Fitting a nanobody to the helices and tail of SdhE

The site on SdhE, an FAD assembly factor from Chromatiaceae, posed a mixed chemical problem. Its helices offered alanines, leucines and phenylalanines to pack against, but charged side chains lay among them, and beside them ran a short loop and a proline-rich tail. A binder had to cover the nonpolar surface while accommodating the polar groups around it.

The target sequence was: MDHATAHLSGSSAIDEEEKRRLRWSCRRGLLELEHLLGGFLDTGFERLSPAERQAFTALLAEDDQRLNDWFFGRSLPCDPQRRALIARILAEVSVLPPPADP

The starting nanobody was: QVQLQESGGGLVQAGGSLRLSCAASGTPPRIILWGWYRQAPGKEREFVAAITLNGEEVYADSVKGRFTISRDNAKNTVYLQMNSLKPEDTAVYYCAVRGLDLDDGVLIAYWGQGTQVTVSS

Structure prediction before any mutation:
Amino acid sequence: MDHATAHLSGSSAIDEEEKRRLRWSCRRGLLELEHLLGGFLDTGFERLSPAERQAFTALLAEDDQRLNDWFFGRSLPCDPQRRALIARILAEVSVLPPPADP
Amino acid sequence: QVQLQESGGGLVQAGGSLRLSCAASGTPPRIILWGWYRQAPGKEREFVAAITLNGEEVYADSVKGRFTISRDNAKNTVYLQMNSLKPEDTAVYYCAVRGLDLDDGVLIAYWGQGTQVTVSS
């Protein structure tokens, strides 16, 4: 009985638990990857369609070396949806201005 | 280091078009993403459009279908064609590059100085 009623919300309460699990999955051995993935989880994930959210979750299951190669342009995922998602993460997380030079 | 030079901004009536250009010079790191961001007075800078190393194009929802990004590798230049302009598109438009420093493995962002676009009603 809890199925669709949780989705009356359309999202926030259920997404909060899922976001907590996803945030744990965003932890990486490379700080730049952690920043990109965690930053996107904070600022872009909720605007994704359900299919795109599944793609983001699947992306987090990849190992650090593969993600590093994809995000930093050393190789290309075969899946066009992954290519588009990676591009979106790179574009949207870098929206913040660089820190002012102290 | 890379230097970015924007051009093509100006004043235009609603419904009009402008084409922004951004030329890169110098010796950049590996460029991963090249794009446009904008900031209206009193608002946070927001993403507009970008193109990746492999040619993947990304657009903000607010401009999709009206703006087109393209690049000319021979001129080391990226363009933003802006059609069907609206007063809400009024902002300073910044060209930006996100590159990888091969020595440190750190992503570095380079920003142009911005070009003003004003859309009158």

Every structure and outcome here came from a computer model's assessment of the interface, and none was measured. Residues are numbered sequentially along each chain, without an antibody numbering scheme, and all replacements were in the binder.

At the start, the binder's CDR1 lay against target Phe72, Leu90 and Ala91, CDR2 against the Arg83–Arg88 stretch and the loop around Gly73, and CDR3 against Leu36 and Phe72. Framework residues reached target Ala91 and the tail. This was the first running best.

Benchmarked against it, the Glu56→Lys design ranked far lower for predicted binding. In CDR2, Glu56 had packed on target Arg83, Ala84 and Ala87, whereas the lysine variant found no reliable placement. A positive charge beside Arg83 was plausibly repulsive, and the glutamate stayed.

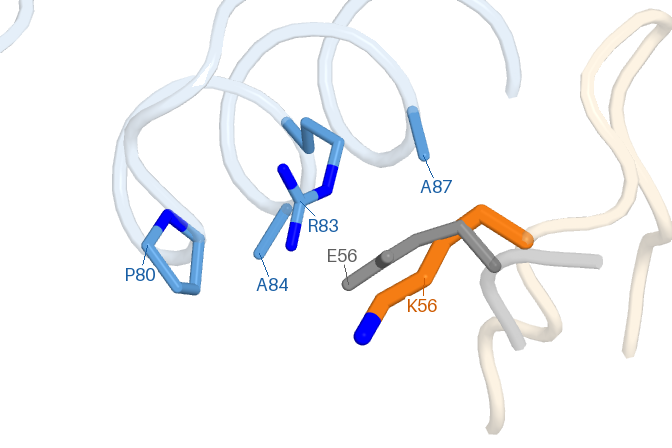
Glu56→Lys near target Arg83, Ala84 and Ala87, with the old side chain gray, the new one orange and target residues blue. The close-ups each come from a single predicted structure, whose polar contacts are dashed; the text goes by what most predictions agree on, which may be fewer bonds.

Taken as a pair, Leu33→Trp + Leu53→Gln appeared to strongly disfavor predicted binding. Leu33 in CDR1 had rested on target Leu90 and Ala91, and Leu53 in CDR2 on Gly73. The variant could not be placed with confidence and was dropped. Tryptophan may have been too bulky against the helix, though the glutamine could also have been responsible.

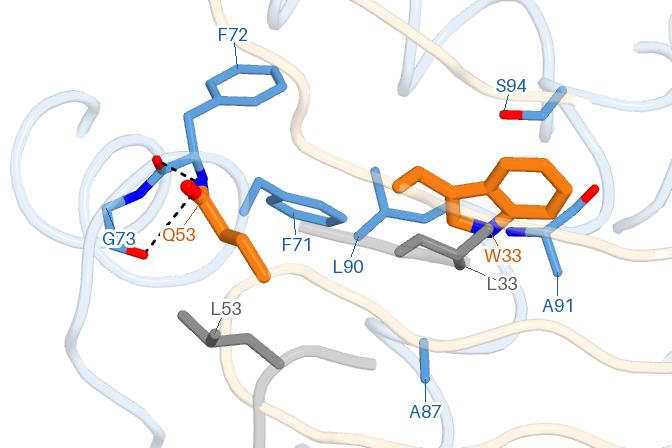
Leu33→Trp + Leu53→Gln, with target Phe72, Gly73, Leu90 and Ala91.

Following Leu100→Ile, the target was predicted to be bound about as well as by the running best. Both side chains packed from CDR3 onto target Phe72, suggesting that the ring accepted either branching pattern. With nothing gained, leucine remained.

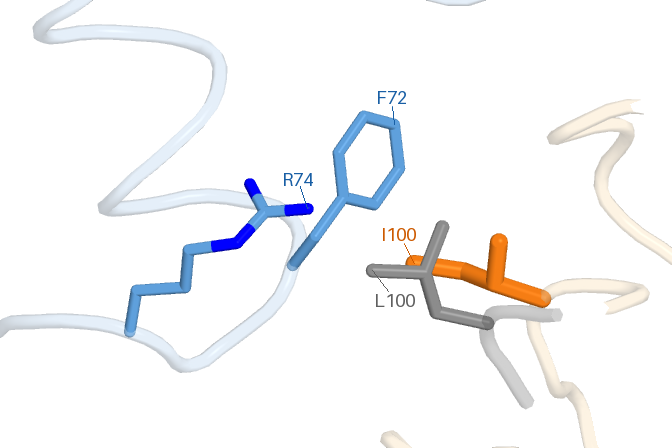
Leu100→Ile beside target Phe72 and Arg74.

With Val58→Asp + Leu107→Tyr engineered into the binder, the target was expected to find it a far looser partner. Val58 in CDR2 had packed on target Ala87 and Arg88, and Leu107 in CDR3 on Leu36 and Phe72. No dependable complex emerged, and the pair was discarded. A charge against the alanine or a large ring between nonpolar neighbors could each have been costly.

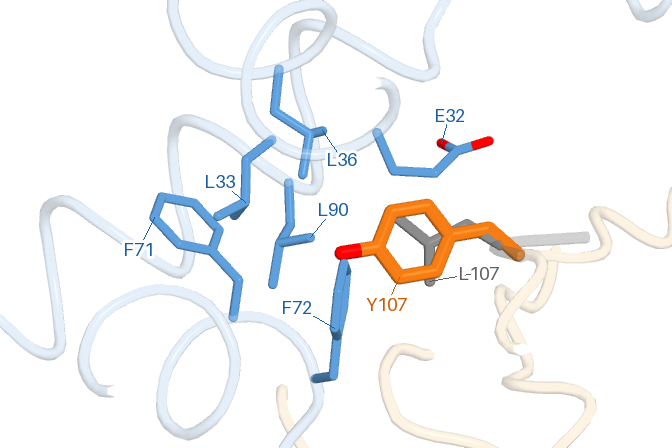
Leu107→Tyr, laid onto the earlier design's pose, near target Leu36, Phe72 and Leu90.

The modeled complex suggested that Asn54→His + Gly105→Leu tightened binding. In CDR2, histidine kept the asparagine's packing on target Leu76 and added a hydrogen bond to the backbone of Gly73. In CDR3, Gly105 had only grazed target Glu32, while leucine reached target Leu30. The backbone of binder Leu107 also gained a hydrogen bond to Glu32. Either replacement might have supplied the benefit, and both entered the new running best.

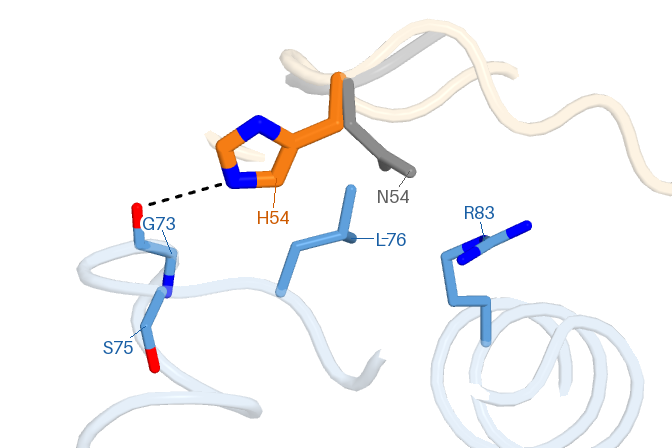
Asn54→His beside target Gly73, Ser75 and Leu76.

Against this running best, the Leu33→Arg + Asp104→Ile design ranked far lower for predicted binding and was set aside. Binder Leu33 had covered target Leu90 and Ala91, and Asp104 in CDR3 had brushed Arg74. The variant had no trustworthy binding geometry. Both substitutes at position 33 had now fared badly, consistent with a need for a compact nonpolar group, although neither was tested alone.

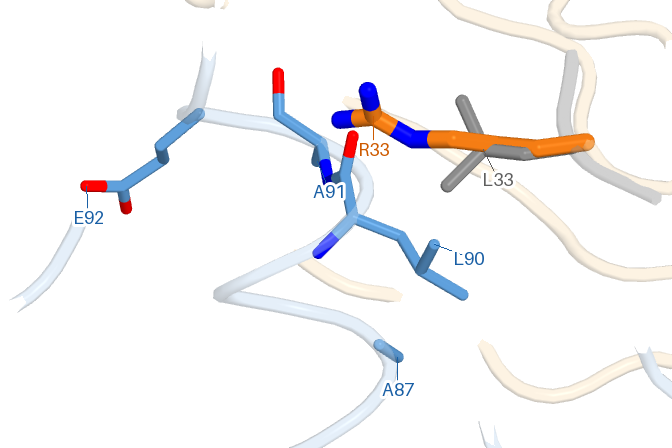
Leu33→Arg, laid onto the earlier design's pose, facing target Ala87, Leu90 and Ala91.

Taken on its own, Leu107→Asp appeared roughly binding-neutral in the model. Leucine had packed on target Glu32, Leu36 and Phe72, with its backbone bonded to Glu32. Aspartate kept only Phe72 and added Val95. Elsewhere, binder Leu53 and Arg98 gained packing while Ile32 lost target Leu90. These shifts may have offset one another, and leucine was retained.

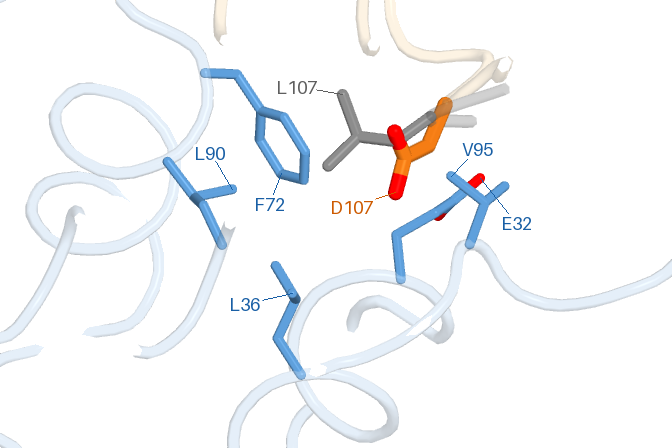
Leu107→Asp among target Glu32, Leu36, Phe72 and Val95.

After Arg98→Tyr + Asp104→Arg, both in CDR3, predicted binding was far worse than for the running best. Arg98 had only skimmed target Glu32, Leu90, Val93 and Ser94, whereas tyrosine packed on Leu36, Leu90 and Ser94. Arg104 made no lasting contact where aspartate had brushed target Arg74. Binder Phe47 lost target Glu92, and Glu56 lost Ala84 and Ala87, so local packing seemingly came at a wider cost. Neither replacement was kept.

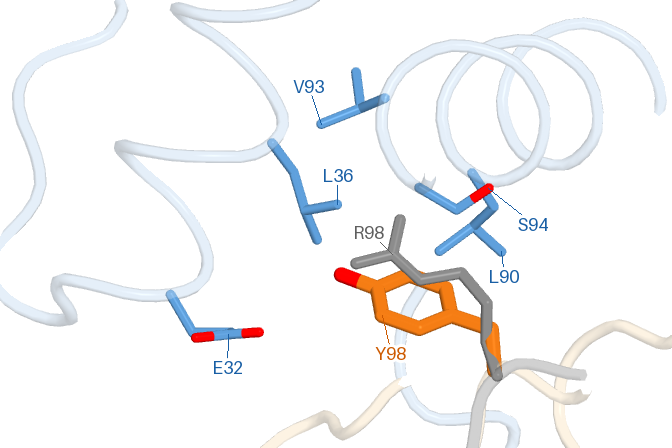
Arg98→Tyr near target Leu36, Leu90, Val93 and Ser94.

Once Ile32→Phe + Val106→Ala was introduced, the binder became a far looser partner in the prediction. In CDR1, phenylalanine touched target Phe72 and Leu90 just as isoleucine had, while in CDR3, alanine lost valine's faint contact with Glu32. Binder Arg30 lost its hydrogen bond to the backbone of target Gly73, and Glu56 slipped off Ala84 and Ala87. The larger ring may have pushed the surfaces apart, but the alanine's share was unknown. The pair was dropped.

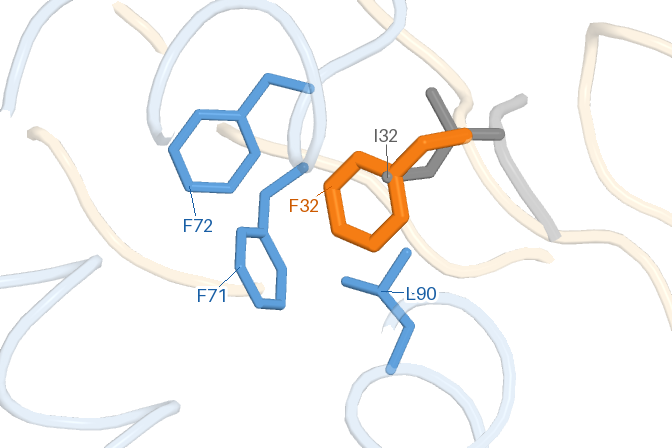
Ile32→Phe against target Phe71, Phe72 and Leu90.

Modeling indicated that Arg98→Tyr alone greatly loosened binding. Tyrosine packed on target Ser94 and hydrogen-bonded to its backbone, replacing arginine's glancing contacts. Those contacts did not explain the loss, but this replacement was evidently enough for a large penalty without Asp104→Arg. Arginine stayed.

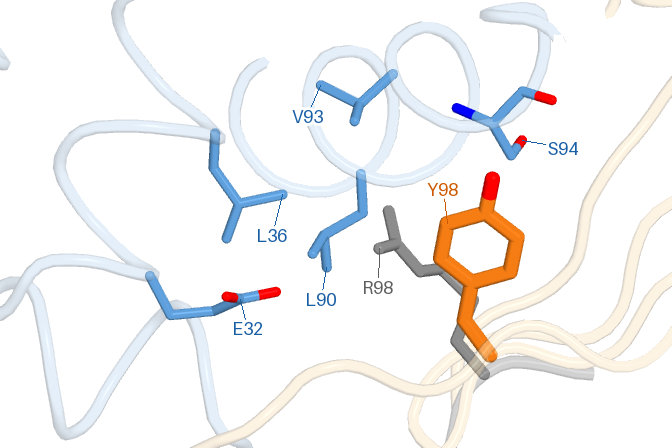
Arg98→Tyr with target Glu32, Leu90, Val93 and Ser94.

Compared with the running best, the Thr52→Ile design ranked far lower for computed binding. Threonine in CDR2 had touched target Ala87, and isoleucine extended to Leu90 and Ala91 as well. However, binder Leu33 lost target Leu90, Phe47 lost Glu92, and Arg30 lost its bond to Gly73. The larger side chain probably crowded its neighbors, and threonine was kept.

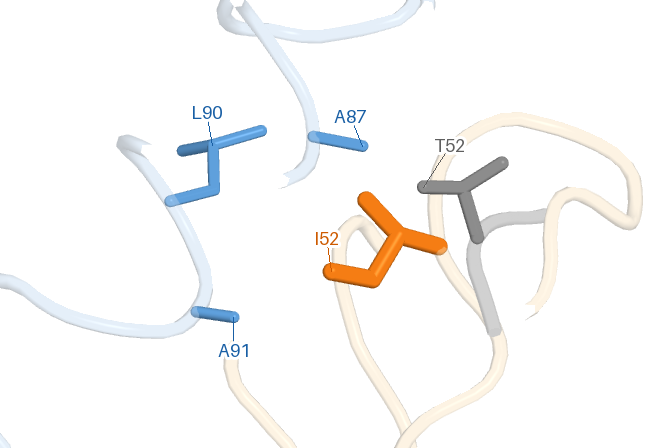
Thr52→Ile facing target Ala87, Leu90 and Ala91.

By itself, Ile108→Tyr appeared to favor predicted binding. This CDR3 isoleucine had made no persistent contact, but tyrosine lay along target Pro97, Pro98 and Pro99. Aromatic faces stack well on proline rings, which likely helped. Target Val95 exchanged binder Tyr37 and Trp111 for Arg98, Leu107 and Ala109, while Leu107 left target Leu36. This design became the running best.

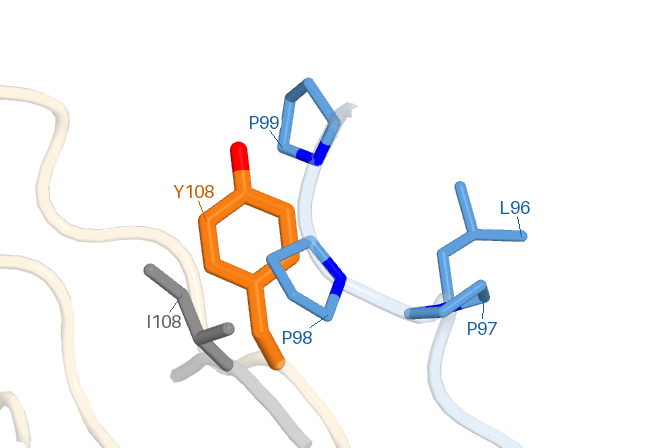
Ile108→Tyr alongside target Leu96, Pro97, Pro98 and Pro99.

Following Leu107→Phe, the target was expected to be bound worse than by the running best. Phenylalanine kept packing on target Glu32 and Phe72 and added Leu36 and Leu90, but gave up Val95 and the backbone hydrogen bond to Glu32. Binder Tyr108 also lost Pro97. Since the smaller aspartate had been tolerated earlier, bulk may have been the difficulty. Leucine stayed.

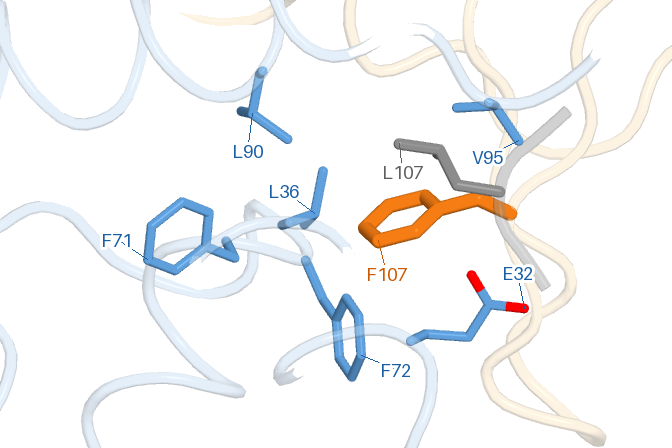
Leu107→Phe among target Glu32, Leu36, Phe72, Leu90 and Val95.

With His54→Glu + Tyr108→Phe built in, the target was predicted to find the binder a far looser partner. Glutamate still packed on target Leu76 but lacked histidine's hydrogen bond to the Gly73 backbone, which a carboxylate cannot donate. Phenylalanine did not hold the prolines as tyrosine had. Binder Ile32 also lost target Leu90, and Leu107 lost Val95 and its bond to Glu32. Tyrosine's hydroxyl may have mattered, but the two effects were not separable, and both replacements were discarded.

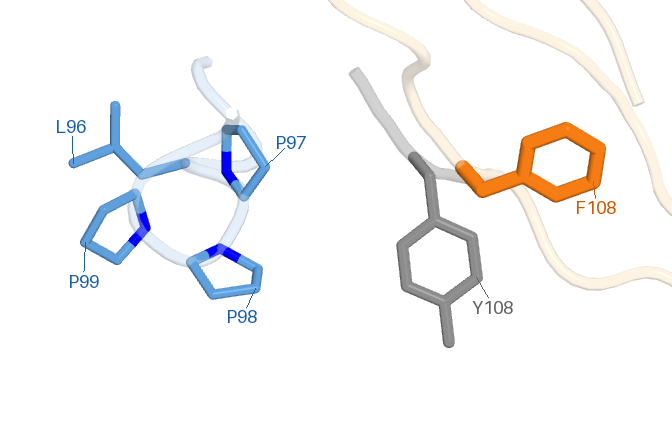
Tyr108→Phe near target Pro97, Pro98 and Pro99.

The modeled complex suggested that Leu107→Ser + Tyr108→Leu loosened binding. Serine only grazed target Glu32 and Phe72, which leucine had packed on along with Val95, and Leu108 had no stable hold on the prolines. The binder shifted, with Ile32, Glu56 and Ala109 losing target Leu90, Ala84 and Val95, respectively. Trimming both side chains probably left CDR3 poorly anchored, and the running best stood.

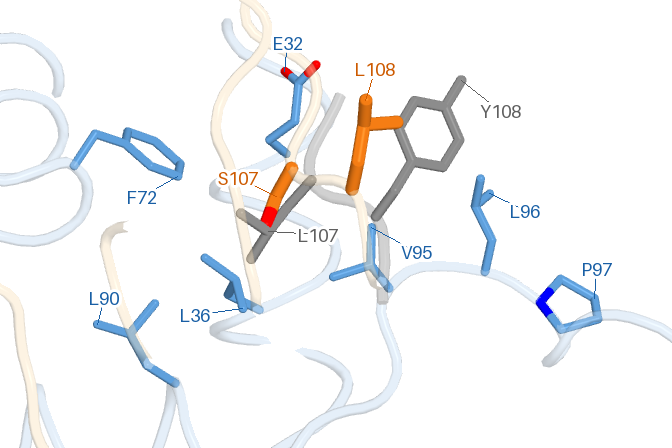
Leu107→Ser + Tyr108→Leu, with target Glu32, Phe72, Val95 and Pro97.

Benchmarked against the running best, the Leu102→Glu + Leu105→Tyr design ranked higher for predicted binding, and both CDR3 replacements were kept. Neither residue at 102 made steady contact. Leu105 by then only brushed target Glu32, and tyrosine just brushed Glu32 and Phe72. Elsewhere, binder Asp104 gained a salt bridge to target Arg74, although Arg30 also drew near that positive charge and Leu107 lost its backbone bond to Glu32. The benefit may have been indirect, through loop shape or added negative charge.

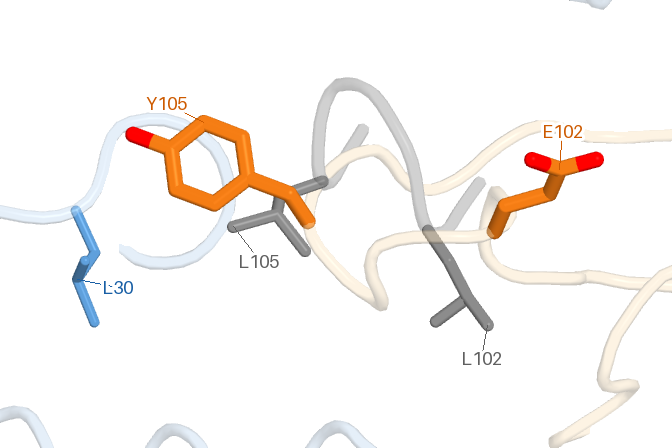
Leu102→Glu + Leu105→Tyr, with target Leu30.

That design was the overall best, with predicted binding far better than at the start. It carried Asn54→His, Leu102→Glu, Gly105→Tyr (by way of leucine) and Ile108→Tyr, and its interface was modeled with confidence.

Its sequence was: QVQLQESGGGLVQAGGSLRLSCAASGTPPRIILWGWYRQAPGKEREFVAAITLHGEEVYADSVKGRFTISRDNAKNTVYLQMNSLKPEDTAVYYCAVRGLDEDDYVLYAYWGQGTQVTVSS

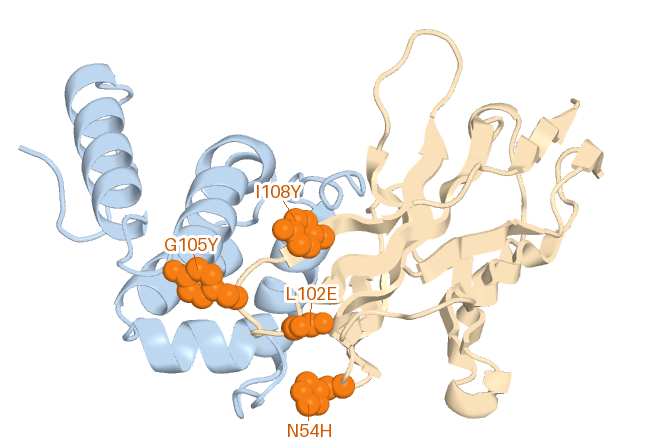
The final complex, with the target pale blue, the binder pale orange and side chains that differ from the start as orange spheres.

For this target, the predictions favored a core of modestly sized side chains. Binder Ile32, Leu33 and Leu100 covered target Phe72, Leu90 and Ala91, while Thr52 and Val58 met Ala87. Position 107 tolerated aspartate as well as leucine, but no design with an aromatic ring there fared well.

Around that core, the predictions favored acids near the target's arginines, with binder Glu56 at Arg83 and Asp104 at Arg74, and hydrogen-bond donors facing its backbone. Binder His54 bonded to Gly73, Arg30 to Phe72 and Tyr37 to Ala91, while Arg98 ultimately bonded to Leu90, Ala91 and Val93. The proline tail was best served by tyrosine at binder position 108, supported by Ala109 and Tyr110. The clearest things to avoid were a positive charge at 56, extra bulk at 52 or 107, and tyrosine in place of Arg98. New contacts at one position often came with predicted losses across the rest of the interface.